Scientist: This site on the DUF2635 domain-containing protein from Saccharibacter mixes greasy side chains with arginines, an aspartate and exposed loop backbone. How does a binder cover the nonpolar parts while satisfying the polar ones? We start from an 87-residue minibinder.

Target: MFIKPAQSRVVRHPGTLRLLSSDGENVTPSPFWHRLLAVGDVIECAPPSSEPQPSQKLSSALTERRTEEGKTP

Starting binder: SMEAMVERLFRVRSRRERRRILRELARRMDALGEGVAARRAREFDSLARQFRVQAEILEEMEEASEQALREFRGFMLLAMEAALAPQ

Backbone model:
Amino acid sequence: MFIKPAQSRVVRHPGTLRLLSSDGENVTPSPFWHRLLAVGDVIECAPPSSEPQPSQKLSSALTERRTEEGKTP
Amino acid sequence: SMEAMVERLFRVRSRRERRRILRELARRMDALGEGVAARRAREFDSLARQFRVQAEILEEMEEASEQALREFRGFMLLAMEAALAPQ
Repeated sequence: MFIKPAQSRVVRHPGTLRLLSSDGENVTPSPFWHRLLAVGDVIECAPPSSEPQPSQKLSSALTERRTEEGKTP
Repeated sequence: SMEAMVERLFRVRSRRERRRILRELARRMDALGEGVAARRAREFDSLARQFRVQAEILEEMEEASEQALREFRGFMLLAMEAALAPQ
């Protein structure tokens, strides 16, 4: 199951106590994670699997050959 | 102390006694939150909720595994650290 912390929540893995990635990560389904979903500390989301690259900024750079906008906001 | 109560959980054999200890720990975690500095409140609330979730799971288990108890203790210690941080 793929989950990430709800907005402004601090969520940690039970065994390691490391922070759950704000972008989300796959975890082994367990009563702990199902309960956290129920109370609203985490949300189930789709992993970013459709993008070959991790971010749109990278995708924009990758396609720079057709665009030159200079990537300025 | 809450640490001593968790140590008792490693030794208790009765599900009823385990539930009693877990409920008292939850009450003490709630009381601990009254002293939390505002800048730490978000972190503490999240850790306390995760602590509460693990307590509920432990109450429902026929036998509390040592790993589950260690994970439970870890959340307690992190929540206590967040609550006791200087203001």

Colleague: The binder's third helix runs past the target's S8 to R12 loop and its helix bearing P31, F32, R35 and L36. The fourth lies against target P14, G15 and L17. All structures and effects here come from calculation, not experiment. The binder residues we discuss are numbered 42 or higher, the target's 41 or lower.

Scientist: What does Q50H do, in the third helix?

Colleague: Computed binding goes up. Histidine keeps the glutamine's packing on target V11, F32 and L36 and its hydrogen bond to the R12 backbone, but gives up the bond to V10. A flat, polar ring may fit this partly greasy spot better. This becomes the parent sequence, the best so far, on which the next mutations are made.

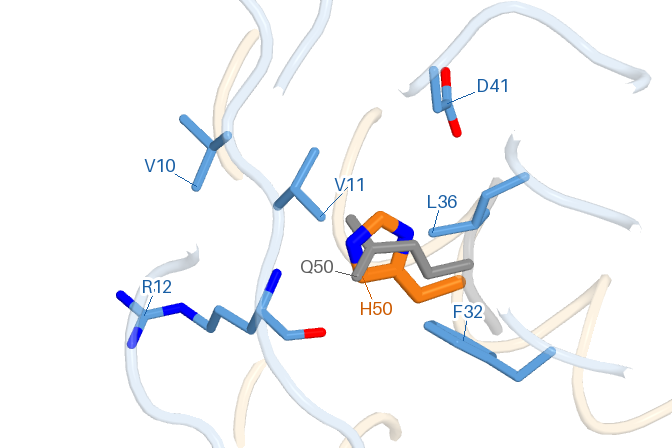
Q50H near target V11, R12, F32 and L36, with the old side chain gray, the new one orange and target residues blue. Here and below, any dashes link polar atoms that lie close in one sampled model; the text goes by what most predictions agree on, which may be fewer bonds.

Scientist: And R49N/V53F/E60W, along that helix?

Colleague: It ranks far worse, with no reliable placement on the target. Binder R49 and E60 formed salt bridges to D41 and R35, while V53 sat against F32 and R35. Lost charge pairing or added bulk could be responsible.

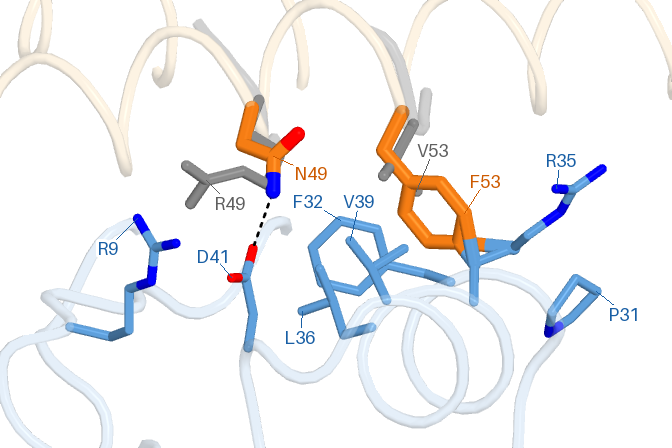
V53F and R49N with target F32, R35 and D41.

Scientist: What about F75Y, in the fourth helix?

Colleague: The calculation strongly disfavors it and finds no trustworthy complex. The phenylalanine rested on target P14, L17 and F32. Those contacts don't explain why an added hydroxyl costs so much in this parent sequence.

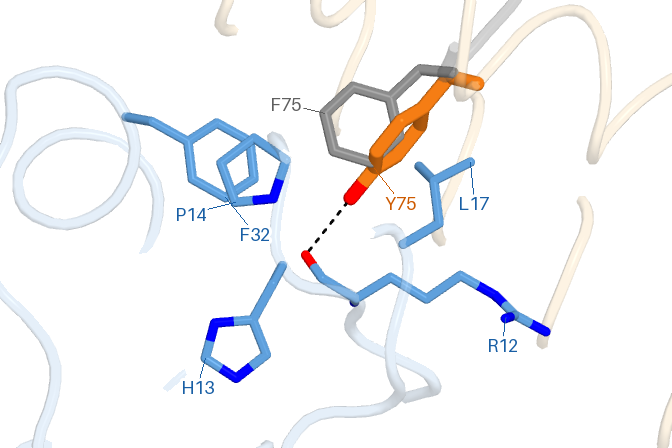
F75Y beside target P14, L17 and F32.

Scientist: How does S46F/I57L/A82I fare?

Colleague: The modelled interaction gets stronger, and all three mutations carry forward. Binder F46 covers target R9 as well as V10, which the serine already touched. L57 stays on P31 and F32 but leaves R35, and position 82 makes no consistent contact before or after. Elsewhere, binder L47 now meets R12, while R49, H50 and Q54 lose some packing. This round can't divide the credit.

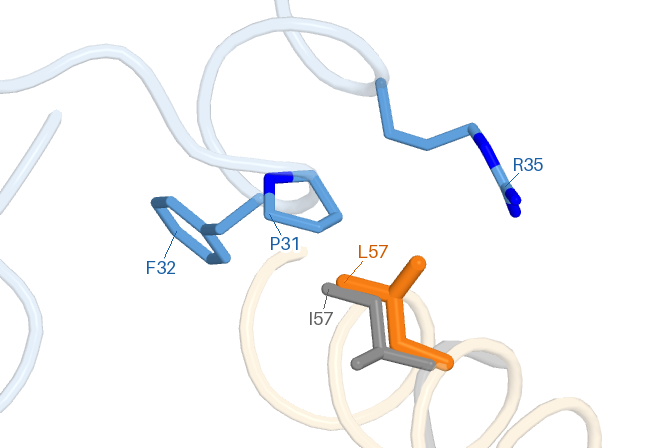
I57L with target P31, F32 and R35.

Scientist: Next is V53A/E56R/L57M.

Colleague: That is expected to reduce affinity sharply, and the binder's position becomes uncertain. Alanine offers target F32 less surface than valine, methionine is floppier than the leucine on P31 and F32, and arginine replaces R35's salt-bridge partner with a like charge. Any of these might contribute.

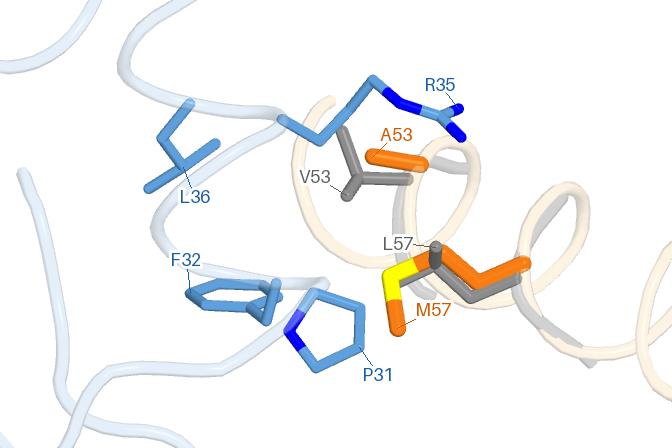
V53A and L57M, overlaid on the earlier design's pose, near target P31, F32 and R35.

Scientist: What happens with L47A?

Colleague: Computed binding goes down. The leucine lay against target R12, and alanine makes no lasting contact. Binder E43 also loses its salt bridge to R12, and L78 its contact with L17, so the leucine may help seat its neighbours.

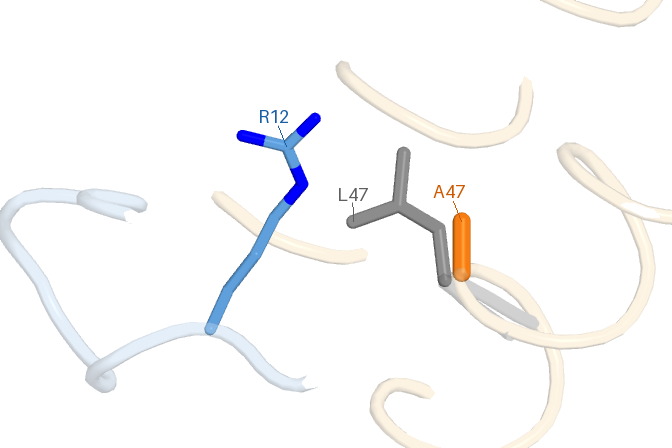
L47A beside target R12.

Scientist: And R49Y/L57V/G74L, across both helices?

Colleague: It ranks much worse, without a dependable pose. Tyrosine cannot supply R49's salt bridge to target D41, valine has less reach toward P31 and F32, and leucine adds bulk where glycine only grazed L17. Their effects can't be separated.

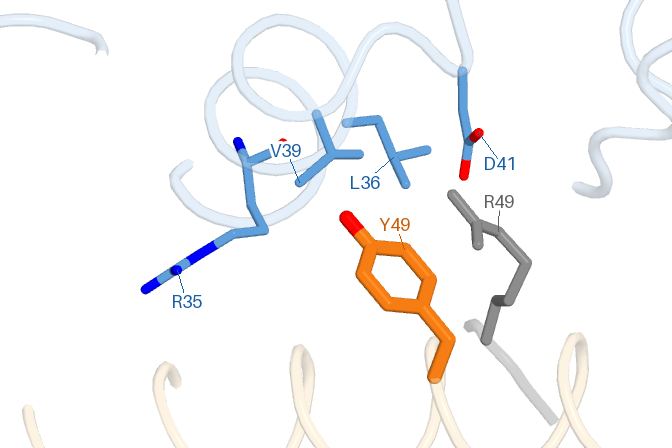
R49Y near target R35, V39 and D41.

Scientist: What does V53I do?

Colleague: Predicted binding stays about level. Isoleucine keeps the valine's contacts with target F32 and R35 and also reaches L36. There seems to be room for the extra carbon but no clear reward, so the parent sequence keeps valine.

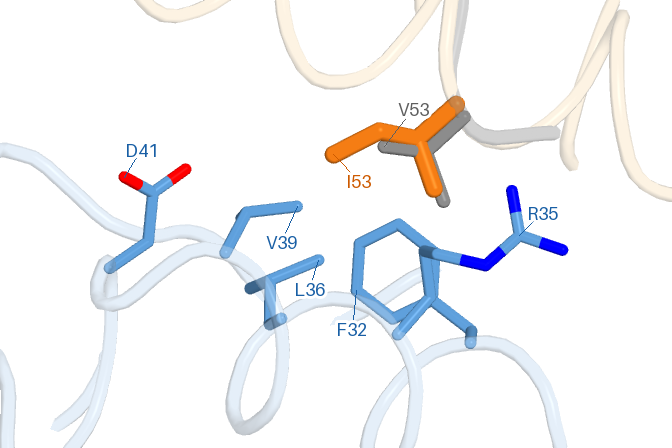
V53I among target F32, R35 and L36.

Scientist: What about F75Y on the current parent sequence?

Colleague: This time the modelled interaction gets much stronger, and the mutation is kept. Tyrosine stays on target P14 and L17, leaves F32, and hydrogen-bonds to the R12 backbone. Binder H50 lets go of R12, bonds to D41 and regains L36. R49 packs on D41 again, while L47 leaves R12.

Scientist: Why does the same mutation behave differently?

Colleague: The backgrounds differ only by S46F/I57L/A82I. Those mutations may seat the binder so that the hydroxyl can find a backbone partner, though that is an inference.

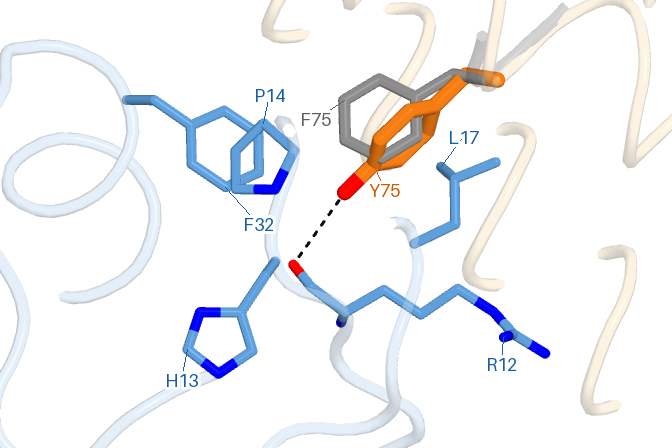
F75Y with target R12, P14 and L17.

Scientist: How does E56L come out?

Colleague: It is heavily disfavored by the calculation, and no convincing pose remains. The glutamate formed a salt bridge with target R35, which leucine cannot do. Since this is a lone mutation, it suggests that the charge pair matters.

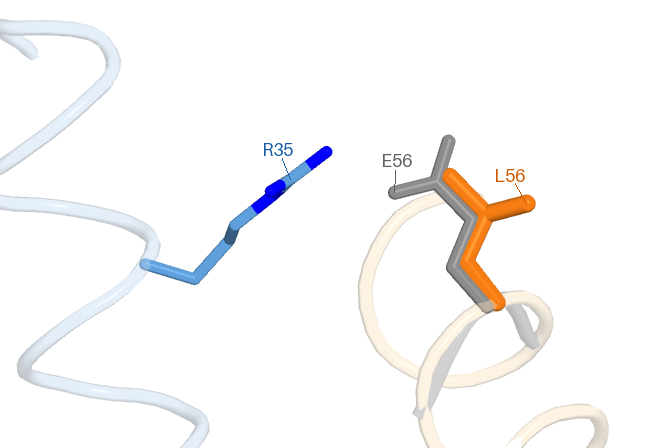
E56L, overlaid on the earlier design's pose, beside target R35.

Scientist: And F46S, restoring the starting residue?

Colleague: Computed binding drops steeply. Serine still touches target V10 but no longer covers R9, and binder R49 now sits near that like charge. Y75 picks up packing on R12 and F32 without making up the loss. The phenyl ring probably supplies useful packing and may keep the arginines apart.

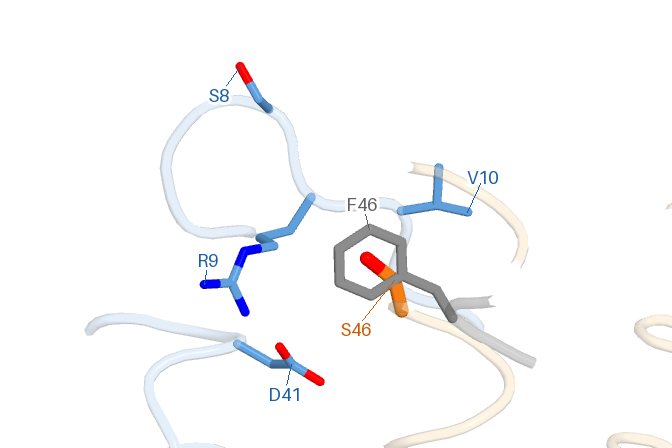
F46S near target R9 and V10.

Scientist: What about L78D, in the fourth helix?

Colleague: It ranks far worse, and the complex can't be modelled with confidence. Leucine packed against target R12 and L17. An acid near an arginine might seem attractive, but aspartate is short, costly to bury and poor in helices, so nonpolar packing probably serves better.

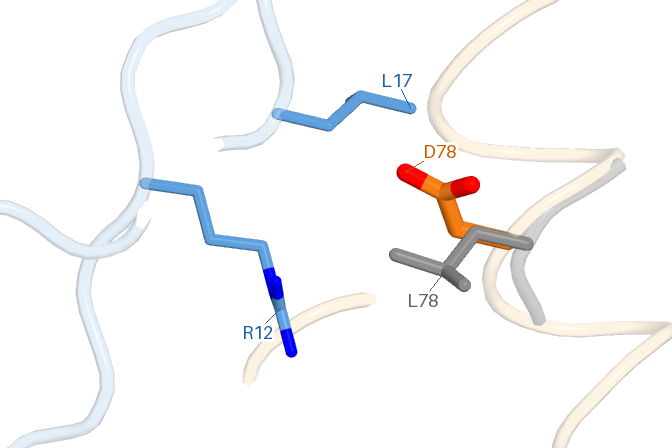
L78D, overlaid on the earlier design's pose, with target R12 and L17.

Scientist: Then R49Y/E56R/E71Q?

Colleague: A large loss of affinity is expected, with no reliable binding arrangement. The mutations remove the partners of target D41 and R35 in their salt bridges, and neutralize the glutamate lying on P14 and G15. Losing E56 alone was already costly, so this says little about the other two.

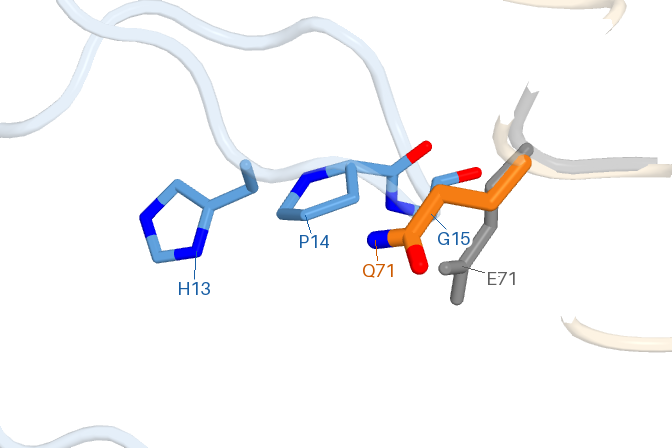
E71Q, overlaid on the earlier design's pose, near target P14 and G15.

Scientist: What does F46Y do?

Colleague: The modelled interaction gets much weaker. Tyrosine touches target R9 and V10 just as phenylalanine does, although binder R49 loses its packing on D41. The hydroxyl may disturb that neighbourhood, but the contacts don't account for so large a drop.

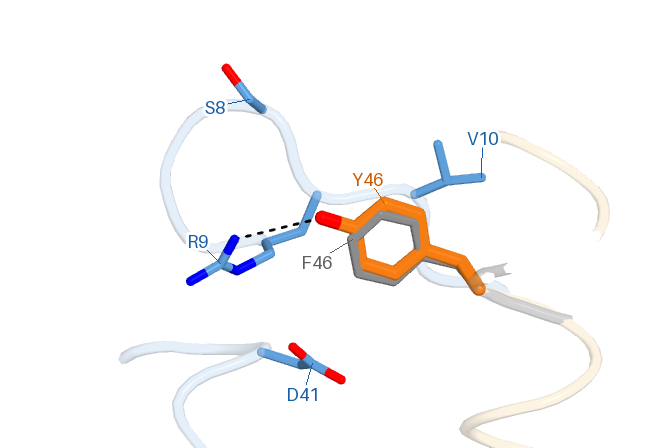
F46Y with target R9, V10 and D41.

Scientist: And L57K?

Colleague: Computed binding falls a long way, leaving the pose in doubt. Leucine covered target P31 and F32. Lysine brings a charge to that nonpolar patch, not far from R35, which is likely a poor match.

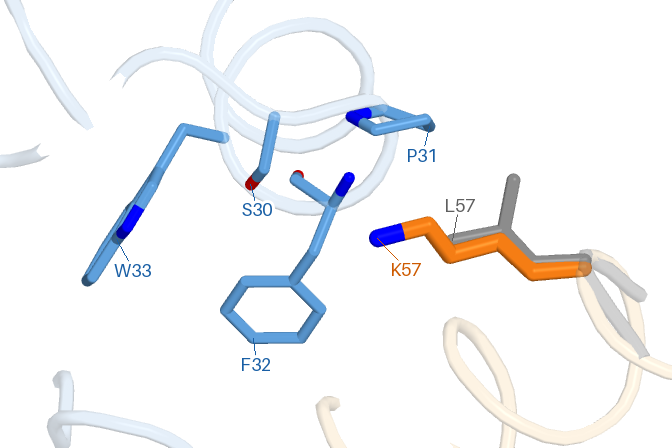
L57K, overlaid on the earlier design's pose, beside target P31 and F32.

Scientist: How about R42M/F46E/Y75R?

Colleague: The calculation strongly disfavors it. Methionine loses R42's hydrogen bond to the target S8 backbone. Glutamate at 46 touches V10 but not R9, and binder R49 again lies near R9's like charge. Arginine at 75 keeps the R12 backbone bond and L17 contact but loses P14. No single mutation can be blamed, though the pattern at 46 resembles that with serine.

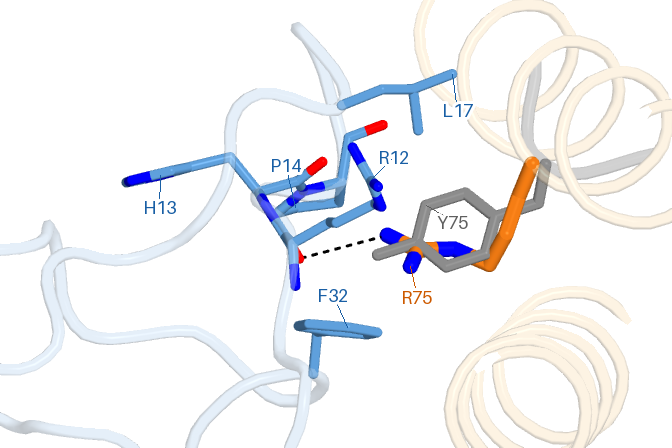
Y75R near target R12, P14 and L17.

Scientist: Which design ranks best overall?

Colleague: The one carrying S46F/Q50H/I57L/F75Y/A82I. It ranks far better than the start, and its interface is predicted with confidence.

Final binder: SMEAMVERLFRVRSRRERRRILRELARRMDALGEGVAARRAREFDFLARHFRVQAELLEEMEEASEQALREFRGYMLLAMEIALAPQ

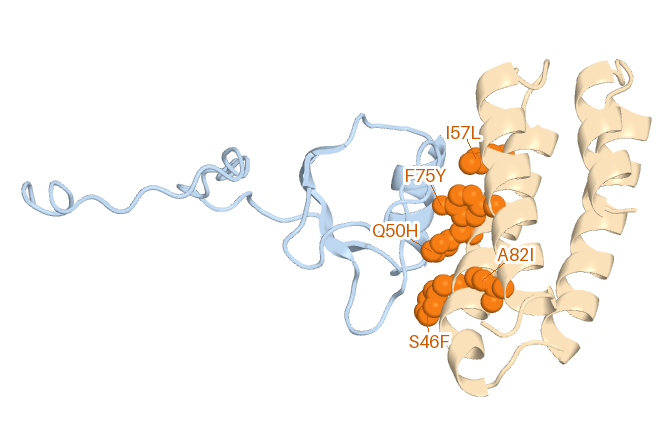
The final complex, with the target pale blue, the binder pale orange and side chains that differ from the start as orange spheres.

Scientist: So what does this target want from a binder?

Colleague: The predictions favor nonpolar packing with precisely placed polar groups. On the third helix, that means phenylalanine at 46 over target R9 and V10, histidine at 50 among V11, F32, L36 and D41, valine or isoleucine at 53, leucine at 57 on P31 and F32, and glutamate at 56 for R35. On the fourth, they favor leucine at 78 and tyrosine at 75 bonding to the R12 backbone, though the tyrosine helps only with S46F/I57L/A82I present.

Binder R49 pairs with D41 and R42 bonds to the S8 backbone, but neither is tested alone. The predictions argue against serine or tyrosine at 46, lysine at 57, aspartate at 78, removing the acid at 56 and, in the background tested, trimming L47 to alanine.